Designing a nanobody against a Roseibium truncated hemoglobin

The target is a group 1 truncated hemoglobin from Roseibium: MTGSKQTLYEKYGGFPGVRQVVTEFYERALDNDVVGHFFEDVNMARLIDHQTKMIAGLLGGPVEVSDARLAMAHAHLEVGHHHFDEIALILNETLTDAGFEKQDRVKAIAAVEARRSVIVRRSKAA

The starting nanobody, numbered sequentially along its chain, is: QWQLVESGGGLVQAGGSLRLSCTASGFTFSSYGMGWYRQTAGNEREWVAFISKRGKTIYADSVKGRFTISRDNAKNTVYLQMNSLKPEDTAVYYCAAKVYPPGSGGGRAYDYWGQGTPVTVSS

Structure prediction before any mutation:
Amino acid sequence: MTGSKQTLYEKYGGFPGVRQVVTEFYERALDNDVVGHFFEDVNMARLIDHQTKMIAGLLGGPVEVSDARLAMAHAHLEVGHHHFDEIALILNETLTDAGFEKQDRVKAIAAVEARRSVIVRRSKAA
Amino acid sequence: QWQLVESGGGLVQAGGSLRLSCTASGFTFSSYGMGWYRQTAGNEREWVAFISKRGKTIYADSVKGRFTISRDNAKNTVYLQMNSLKPEDTAVYYCAAKVYPPGSGGGRAYDYWGQGTPVTVSS
């Protein structure tokens, strides 16, 4: 009946919905043995605010997503591919529990995967 | 059997303080993050605060600066210190343990909740 071109951002509750997802993501991430250590010296309130804006933008919300800002935010973290893989898994679990439909989770994860090369530190070539 | 038992709720005047406790049994408390939620009649539960197994804390915007979550692993207890209470903080408060079994696919397998402890803040 309705063929609306609703963004994922709008479909899942705008900023409040995205903030809840991001908060639930960090509840999982902070306890995760692979990536939890990245957050020891992090102001979590600021991080959640920034990540809510970024995820909102990736889901079609009214926020520009800047690869340069992503690169600068992660420049000191030494994130490897296996860390990124764990983050993507946690996000998919969070989205599932938040009631995202499978096709919407696939889209959200693909948007995050598109930023892998910006976030992951490159191995030094021999 | 995982059990969570909240205590410390009650009636308090606006501007006052309460300290909630939640004692856990039946699992390795230090291995899991713990959260506080609250609920008013006819509404869904609202997340309030979370403390990770490593002691990192995050708070809902509505309680930042007024509430403090902490844990004592030796006593298997998580606390919520509530200061500068307002009538809108009136709710039943629940603690929860978040559990994600390995390899379960994209869903949480278990959440454990206490029975709740009521808090009433009078104006």

All structures and binding outcomes here are computed predictions, not measurements.

1. How does the binder fare with Arg54Lys + Tyr100Asp, in CDR2 and CDR3 respectively? Result: The mutant ranks far lower than the starting design, which remains the incumbent. Originally, Arg54 forms a salt bridge with target Asp33 and a hydrogen bond to the target's Leu30 backbone, while Tyr100 rests against target Arg28. The mutant cannot be placed reliably on the target, and the pair does not reveal which mutation is responsible.

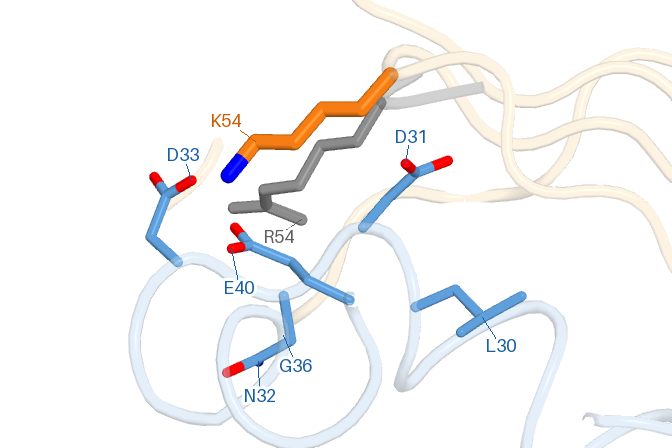
Arg54Lys, with the old side chain in gray, the new one in orange, and target residues including Leu30, Asp33 and Glu40 in blue. The close-ups each come from a single predicted structure, whose polar contacts are dashed; the text follows the consensus of the predictions, so the two can differ.

2. What does Ile58Trp do in CDR2? Result: It ranks far lower. Ile58 sits against target Met44 and Ile48, a hydrophobic patch well suited to a branched aliphatic side chain. No dependable complex emerges with tryptophan, perhaps because its rings are too bulky for the space.

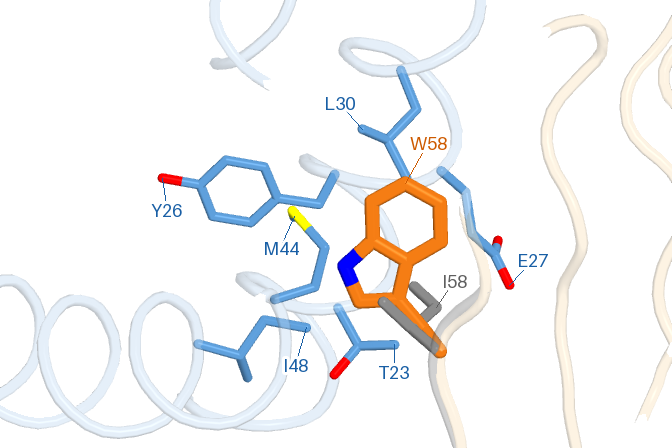
Ile58Trp laid onto the earlier design's pose, with target residues including Leu30, Met44 and Ile48.

3. What follows from Ser52Tyr, also in CDR2? Result: This mutant ranks far below the incumbent. The small serine lies against target Leu30, whereas the tyrosine mutant has no reliable placement. The loop probably approaches the target helix too closely to admit a large side chain.

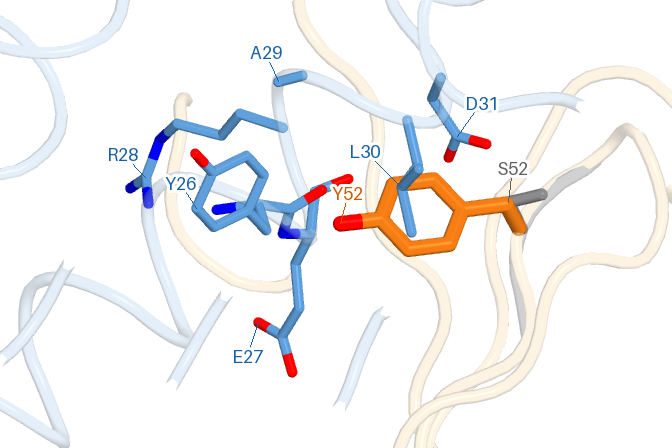
Ser52Tyr laid onto the earlier design's pose, beside target residues Tyr26 through Asp31.

4. How does the CDR3 charge reversal Arg108Glu compare? Result: The ranking is essentially unchanged, and the incumbent stays. Arg108 forms a salt bridge with target Asp97 but also lies near the positive target Arg28. Glutamate makes no lasting contact, so losing an attraction and a repulsion together may roughly cancel out.

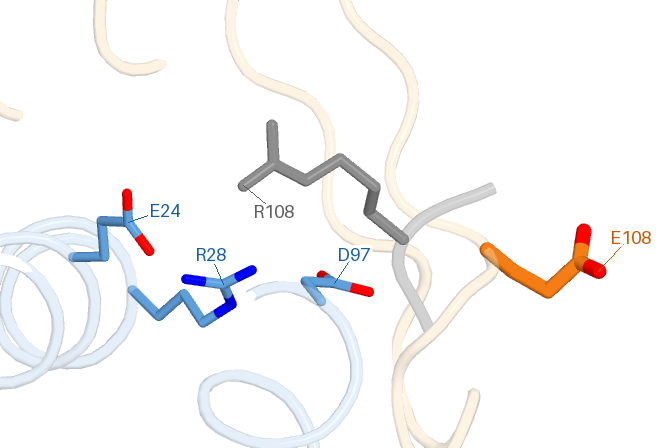
Arg108Glu with target Glu24, Arg28 and Asp97.

5. What is the effect of Gly103Asn in CDR3? Result: It ranks higher and becomes the incumbent. Glycine has no persistent contact, while asparagine just reaches target Glu86. Binder Tyr100 also gains packing and a hydrogen bond with target Glu27, so the benefit may come partly from a shift in the loop.

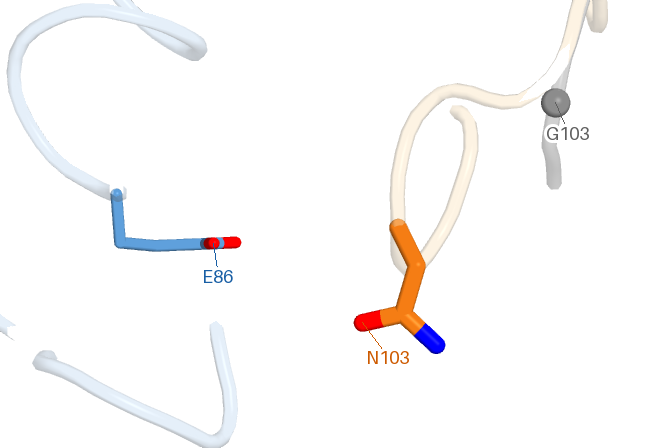
Gly103Asn near target Glu86, with the old binder laid onto the new pose.

6. Where does Tyr32Asn + Arg54Tyr, in CDR1 and CDR2, leave the design? Result: It ranks lower. Binder position 32 only grazes target Asp31 with either residue. Tyr54 hydrogen-bonds to target Asp33 but lacks arginine's salt bridge and its bond to the target's Leu30 backbone, and binder Tyr100 loses contact with target Glu27. The missing charge is a plausible cause, though neither mutation is tested alone.

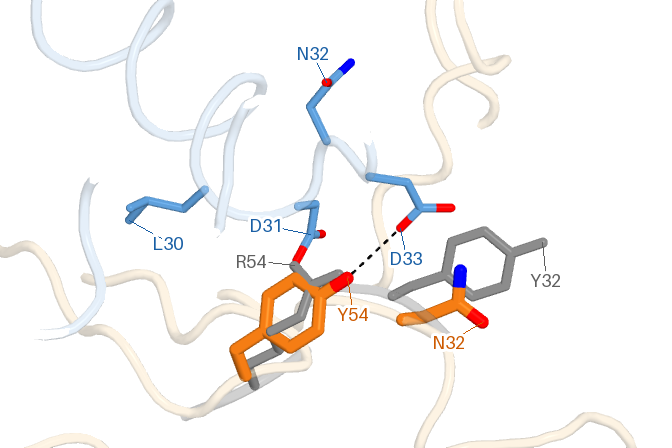
Tyr32Asn + Arg54Tyr with target Leu30, Asp31, Asn32 and Asp33.

7. What happens with Asn103Arg + Ser104Gly in CDR3? Result: The pair ranks higher and is carried forward. Where asparagine only brushes target Glu86, Arg103 forms salt bridges with target Glu86 and Glu93 and lies along Leu89 of the same helix. A long, positive side chain suits this mix of acidic and nonpolar surface. Gly104 gives up serine's faint contact with target Glu93, and the gain comes despite binder Tyr100 losing its contacts with target Glu27.

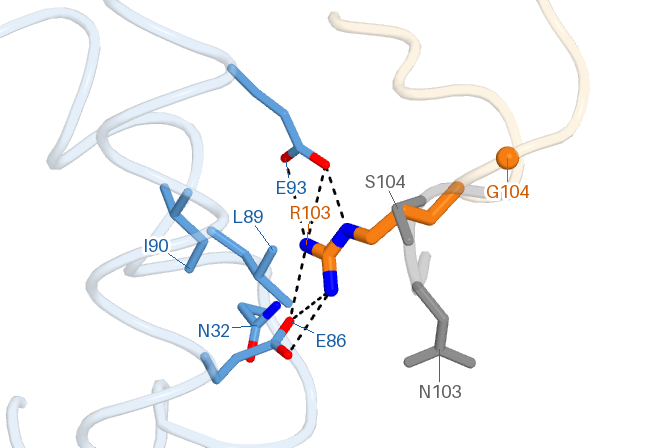
Asn103Arg + Ser104Gly with target residues including Glu86, Leu89 and Glu93, the old binder laid onto the new pose.

8. What comes of adding a hydroxyl in CDR2 through Phe50Tyr? Result: The mutant ranks far lower. Phe50 presses against target Glu27 and Leu30. Tyrosine gains hydrogen bonds to target Asp31 and the Glu27 backbone but leaves Leu30. Binder Lys53 also loses its bond to the target's Asp31 backbone, and binder Arg103 its salt bridge with target Glu93. Accommodating the hydroxyl seems to cost more than its new bonds return.

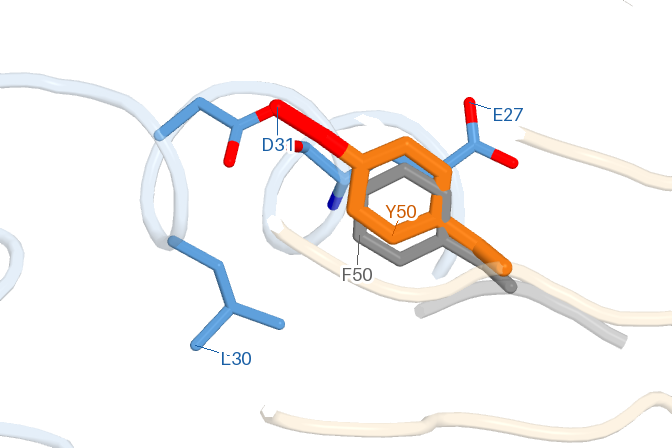
Phe50Tyr with target Glu27, Leu30 and Asp31.

9. How does Arg103Gly in CDR3 fare? Result: It ranks below the incumbent. The salt bridges to target Glu86 and Glu93 and the packing against target Leu89 vanish, leaving a glancing contact with target Val34. Because binder Gly104 stays in place, this comparison indicates that the arginine itself contributes.

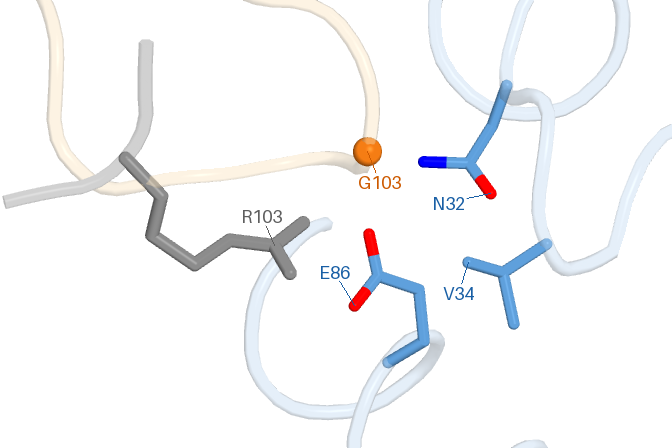
Arg103Gly with target Asn32, Val34 and Glu86, the old binder laid onto the new pose.

10. What does Lys56Thr + Tyr100Trp do across CDR2 and CDR3? Result: It ranks about level with the incumbent and is not kept. Thr56 preserves contact with target Leu30 and Met44 but loses lysine's hydrogen bonds to the target backbone at Phe39, Glu40 and Val42. Trp100 stays against target Arg28, adding packing with target Glu27 and a hydrogen bond to target Asp31. The mutations may offset each other, or each may matter little.

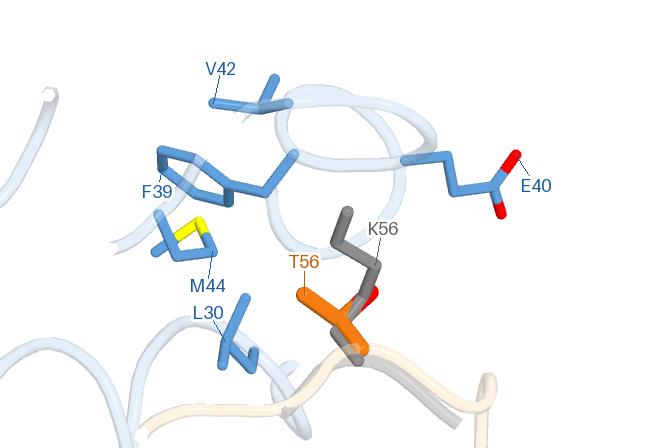
Lys56Thr with target Leu30, Phe39, Glu40, Val42 and Met44.

11. What if CDR3 carries Tyr100Ala? Result: The design ranks lower. Tyrosine lies against target Arg28, while alanine makes no sustained contact. An aromatic ring offers an arginine a broad surface, which a methyl group probably cannot replace.

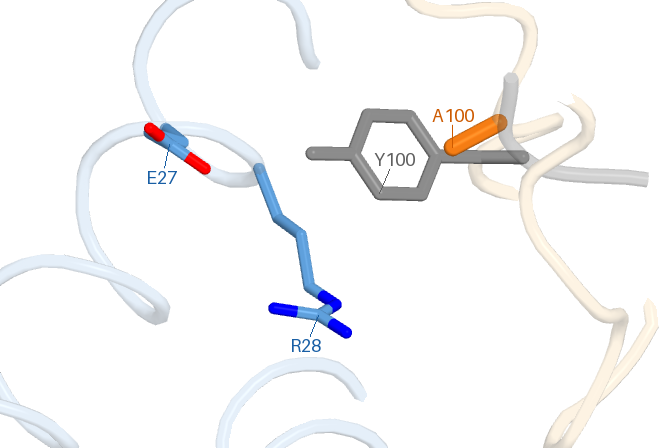
Tyr100Ala with target Glu27 and Arg28.

12. How does Arg54Lys in CDR2 behave on its own? Result: Lysine ranks lower than arginine. It forms a salt bridge with target Glu40 in place of the one with target Asp33, and the bond to the target's Leu30 backbone disappears. Since the charge is unchanged, arginine's reach and forked hydrogen-bonding tip may be what matters.

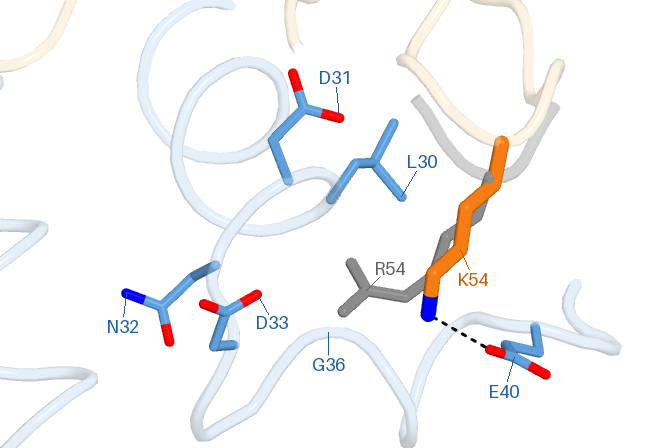
Arg54Lys with target residues including Leu30, Asp33 and Glu40.

13. What is the outcome of Ser52Lys in CDR2? Result: It ranks far lower. Serine's close fit against target Leu30 gives way to a complex too uncertain to interpret. Flexible lysine fares as poorly as aromatic tyrosine, which points to size as the likely problem.

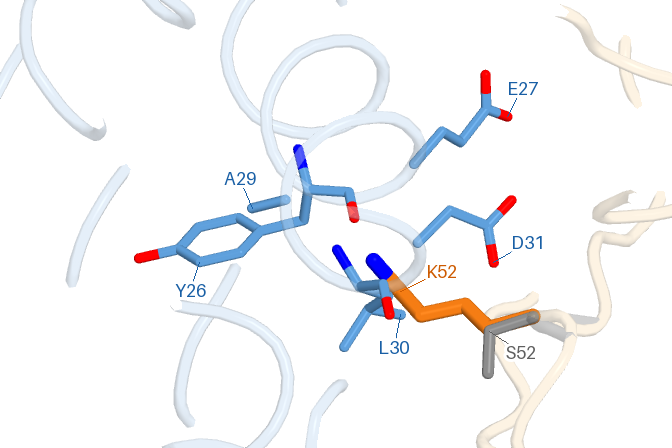
Ser52Lys laid onto the earlier design's pose, with target residues including Glu27, Leu30 and Asp31.

14. Where does Ala109Asp in CDR3 place? Result: The mutant ranks far lower. Alanine lightly contacts target Arg28 and Asp97, whereas aspartate holds no contact, and binder Arg108 now lies near the like-charged target Arg28. A negative charge near target Asp97 may displace the loop, but these small contact changes do not fully explain so large a drop.

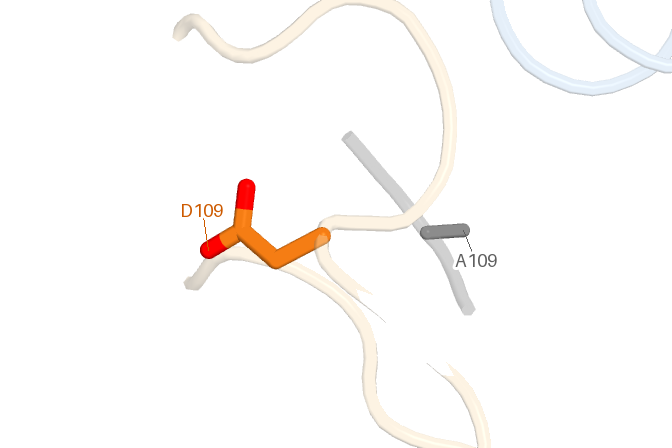
Ala109Asp with the old binder laid onto the new pose and no target residue close enough to draw.

15. What does Tyr100Asp do alone in CDR3? Result: It ranks far below the incumbent. Despite its opposite charge, aspartate only skims target Arg28, where tyrosine makes firm contact. Binder Lys56 also loses its bonds to the target backbone at Phe39 and Glu40, and binder Arg103 leaves target Leu89. The drop exceeds alanine's, suggesting that an acid near target Glu27 and Asp31 adds a penalty to the loss of the ring.

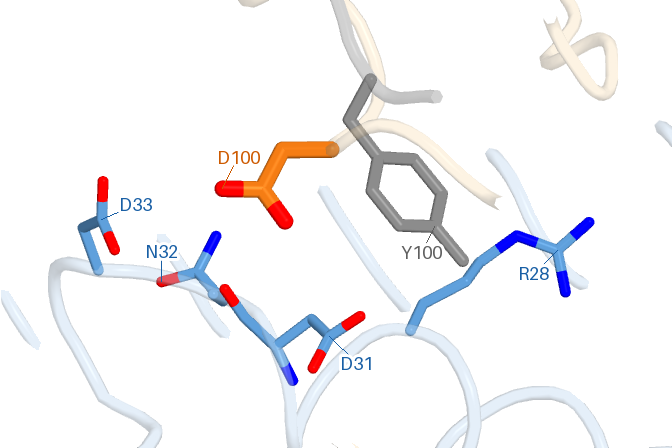
Tyr100Asp with target Arg28, Asp31, Asn32 and Asp33, the old binder laid onto the new pose.

16. How does Lys56Ile + Asp111Asn, in CDR2 and CDR3, compare? Result: It ranks higher and takes over as the incumbent. Ile56 keeps contact with target Leu30 and Met44 and trades lysine's hydrogen bonds for packing against target Phe39 and Glu40. Binder Arg54 loses its bond to the target's Leu30 backbone. Binder position 111 has no stable contact before or after, though removing a negative charge may suit this acidic surface. Either mutation could account for the gain.

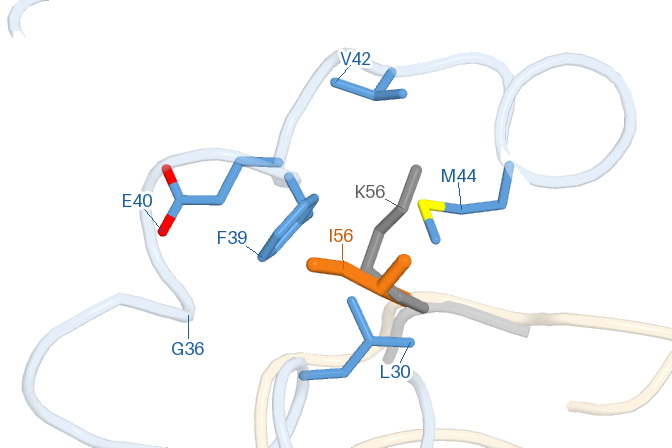
Lys56Ile with target residues including Leu30, Phe39, Glu40 and Met44.

17. What follows from Phe50Leu in CDR2? Result: It ranks lower. Leucine still meets target Glu27 but no longer reaches target Leu30, and binder Trp47 loses its hydrogen bond to Glu27. Both replacements of Phe50 give up the Leu30 contact, suggesting that it is an important part of the ring's role.

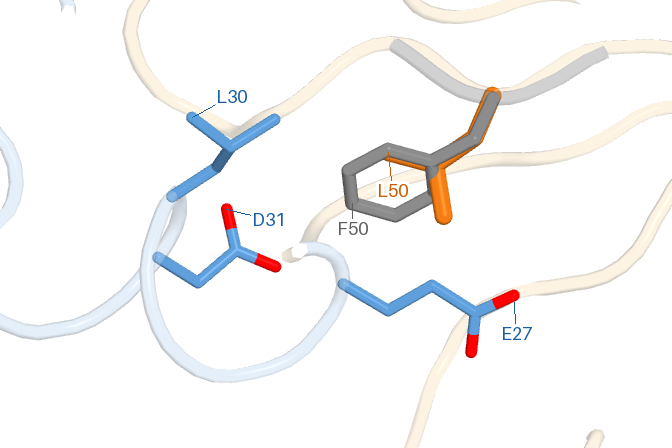
Phe50Leu with target Glu27, Leu30 and Asp31.

The best design overall is mutant 16, which ranks far higher than the start and has a confidently predicted interface. It carries Lys56Ile + Gly103Arg + Ser104Gly + Asp111Asn, giving the sequence: QWQLVESGGGLVQAGGSLRLSCTASGFTFSSYGMGWYRQTAGNEREWVAFISKRGITIYADSVKGRFTISRDNAKNTVYLQMNSLKPEDTAVYYCAAKVYPPRGGGGRAYNYWGQGTPVTVSS

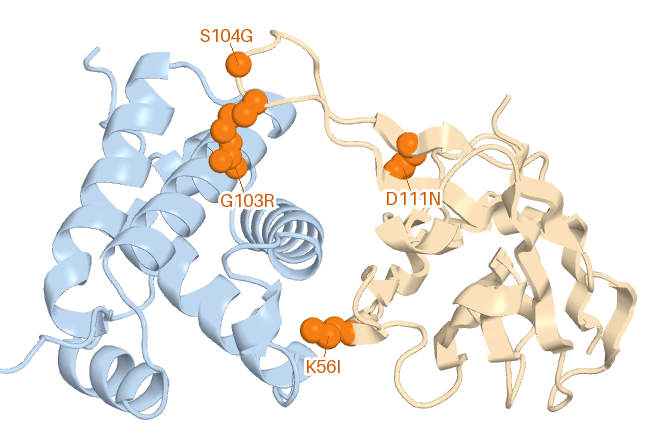
The whole final complex, with the target in pale blue, the binder in pale orange and side chains that differ from the start as orange spheres.

The predictions favor a binder that fits closely over the target's Leu30, Met44 and Ile48. In CDR2, that means phenylalanine at 50, a small residue such as serine at 52, and isoleucine at 58. Position 56 appears more tolerant, with isoleucine in the best design.

Around this patch, they favor positive side chains facing the target's acids. Binder Arg103 pairs with target Glu86 and Glu93, and arginine is preferred at binder position 54, although it is not among the final design's main contacts. Binder position 100 is best served by an aromatic ring against target Arg28. Binder Arg108 and the Ala109 backbone engage target Asp97, though reversing the charge at 108 makes little difference in the starting design.

Other modeled contacts are untested by mutation: binder Gly33 and Lys53 meet target Asp31, Lys53 also meets target Asp33, and binder Trp47 and Lys98 meet target Glu27. In the binder's framework, Asp61 pairs with target Arg19 and Lys64 rests on target Ala45.

The predictions argue against bulky residues at binder positions 52 and 58, aspartate at 100 or 109, trimming 100 or 103 to a tiny residue, and even the conservative-looking Phe50Tyr, Phe50Leu and Arg54Lys.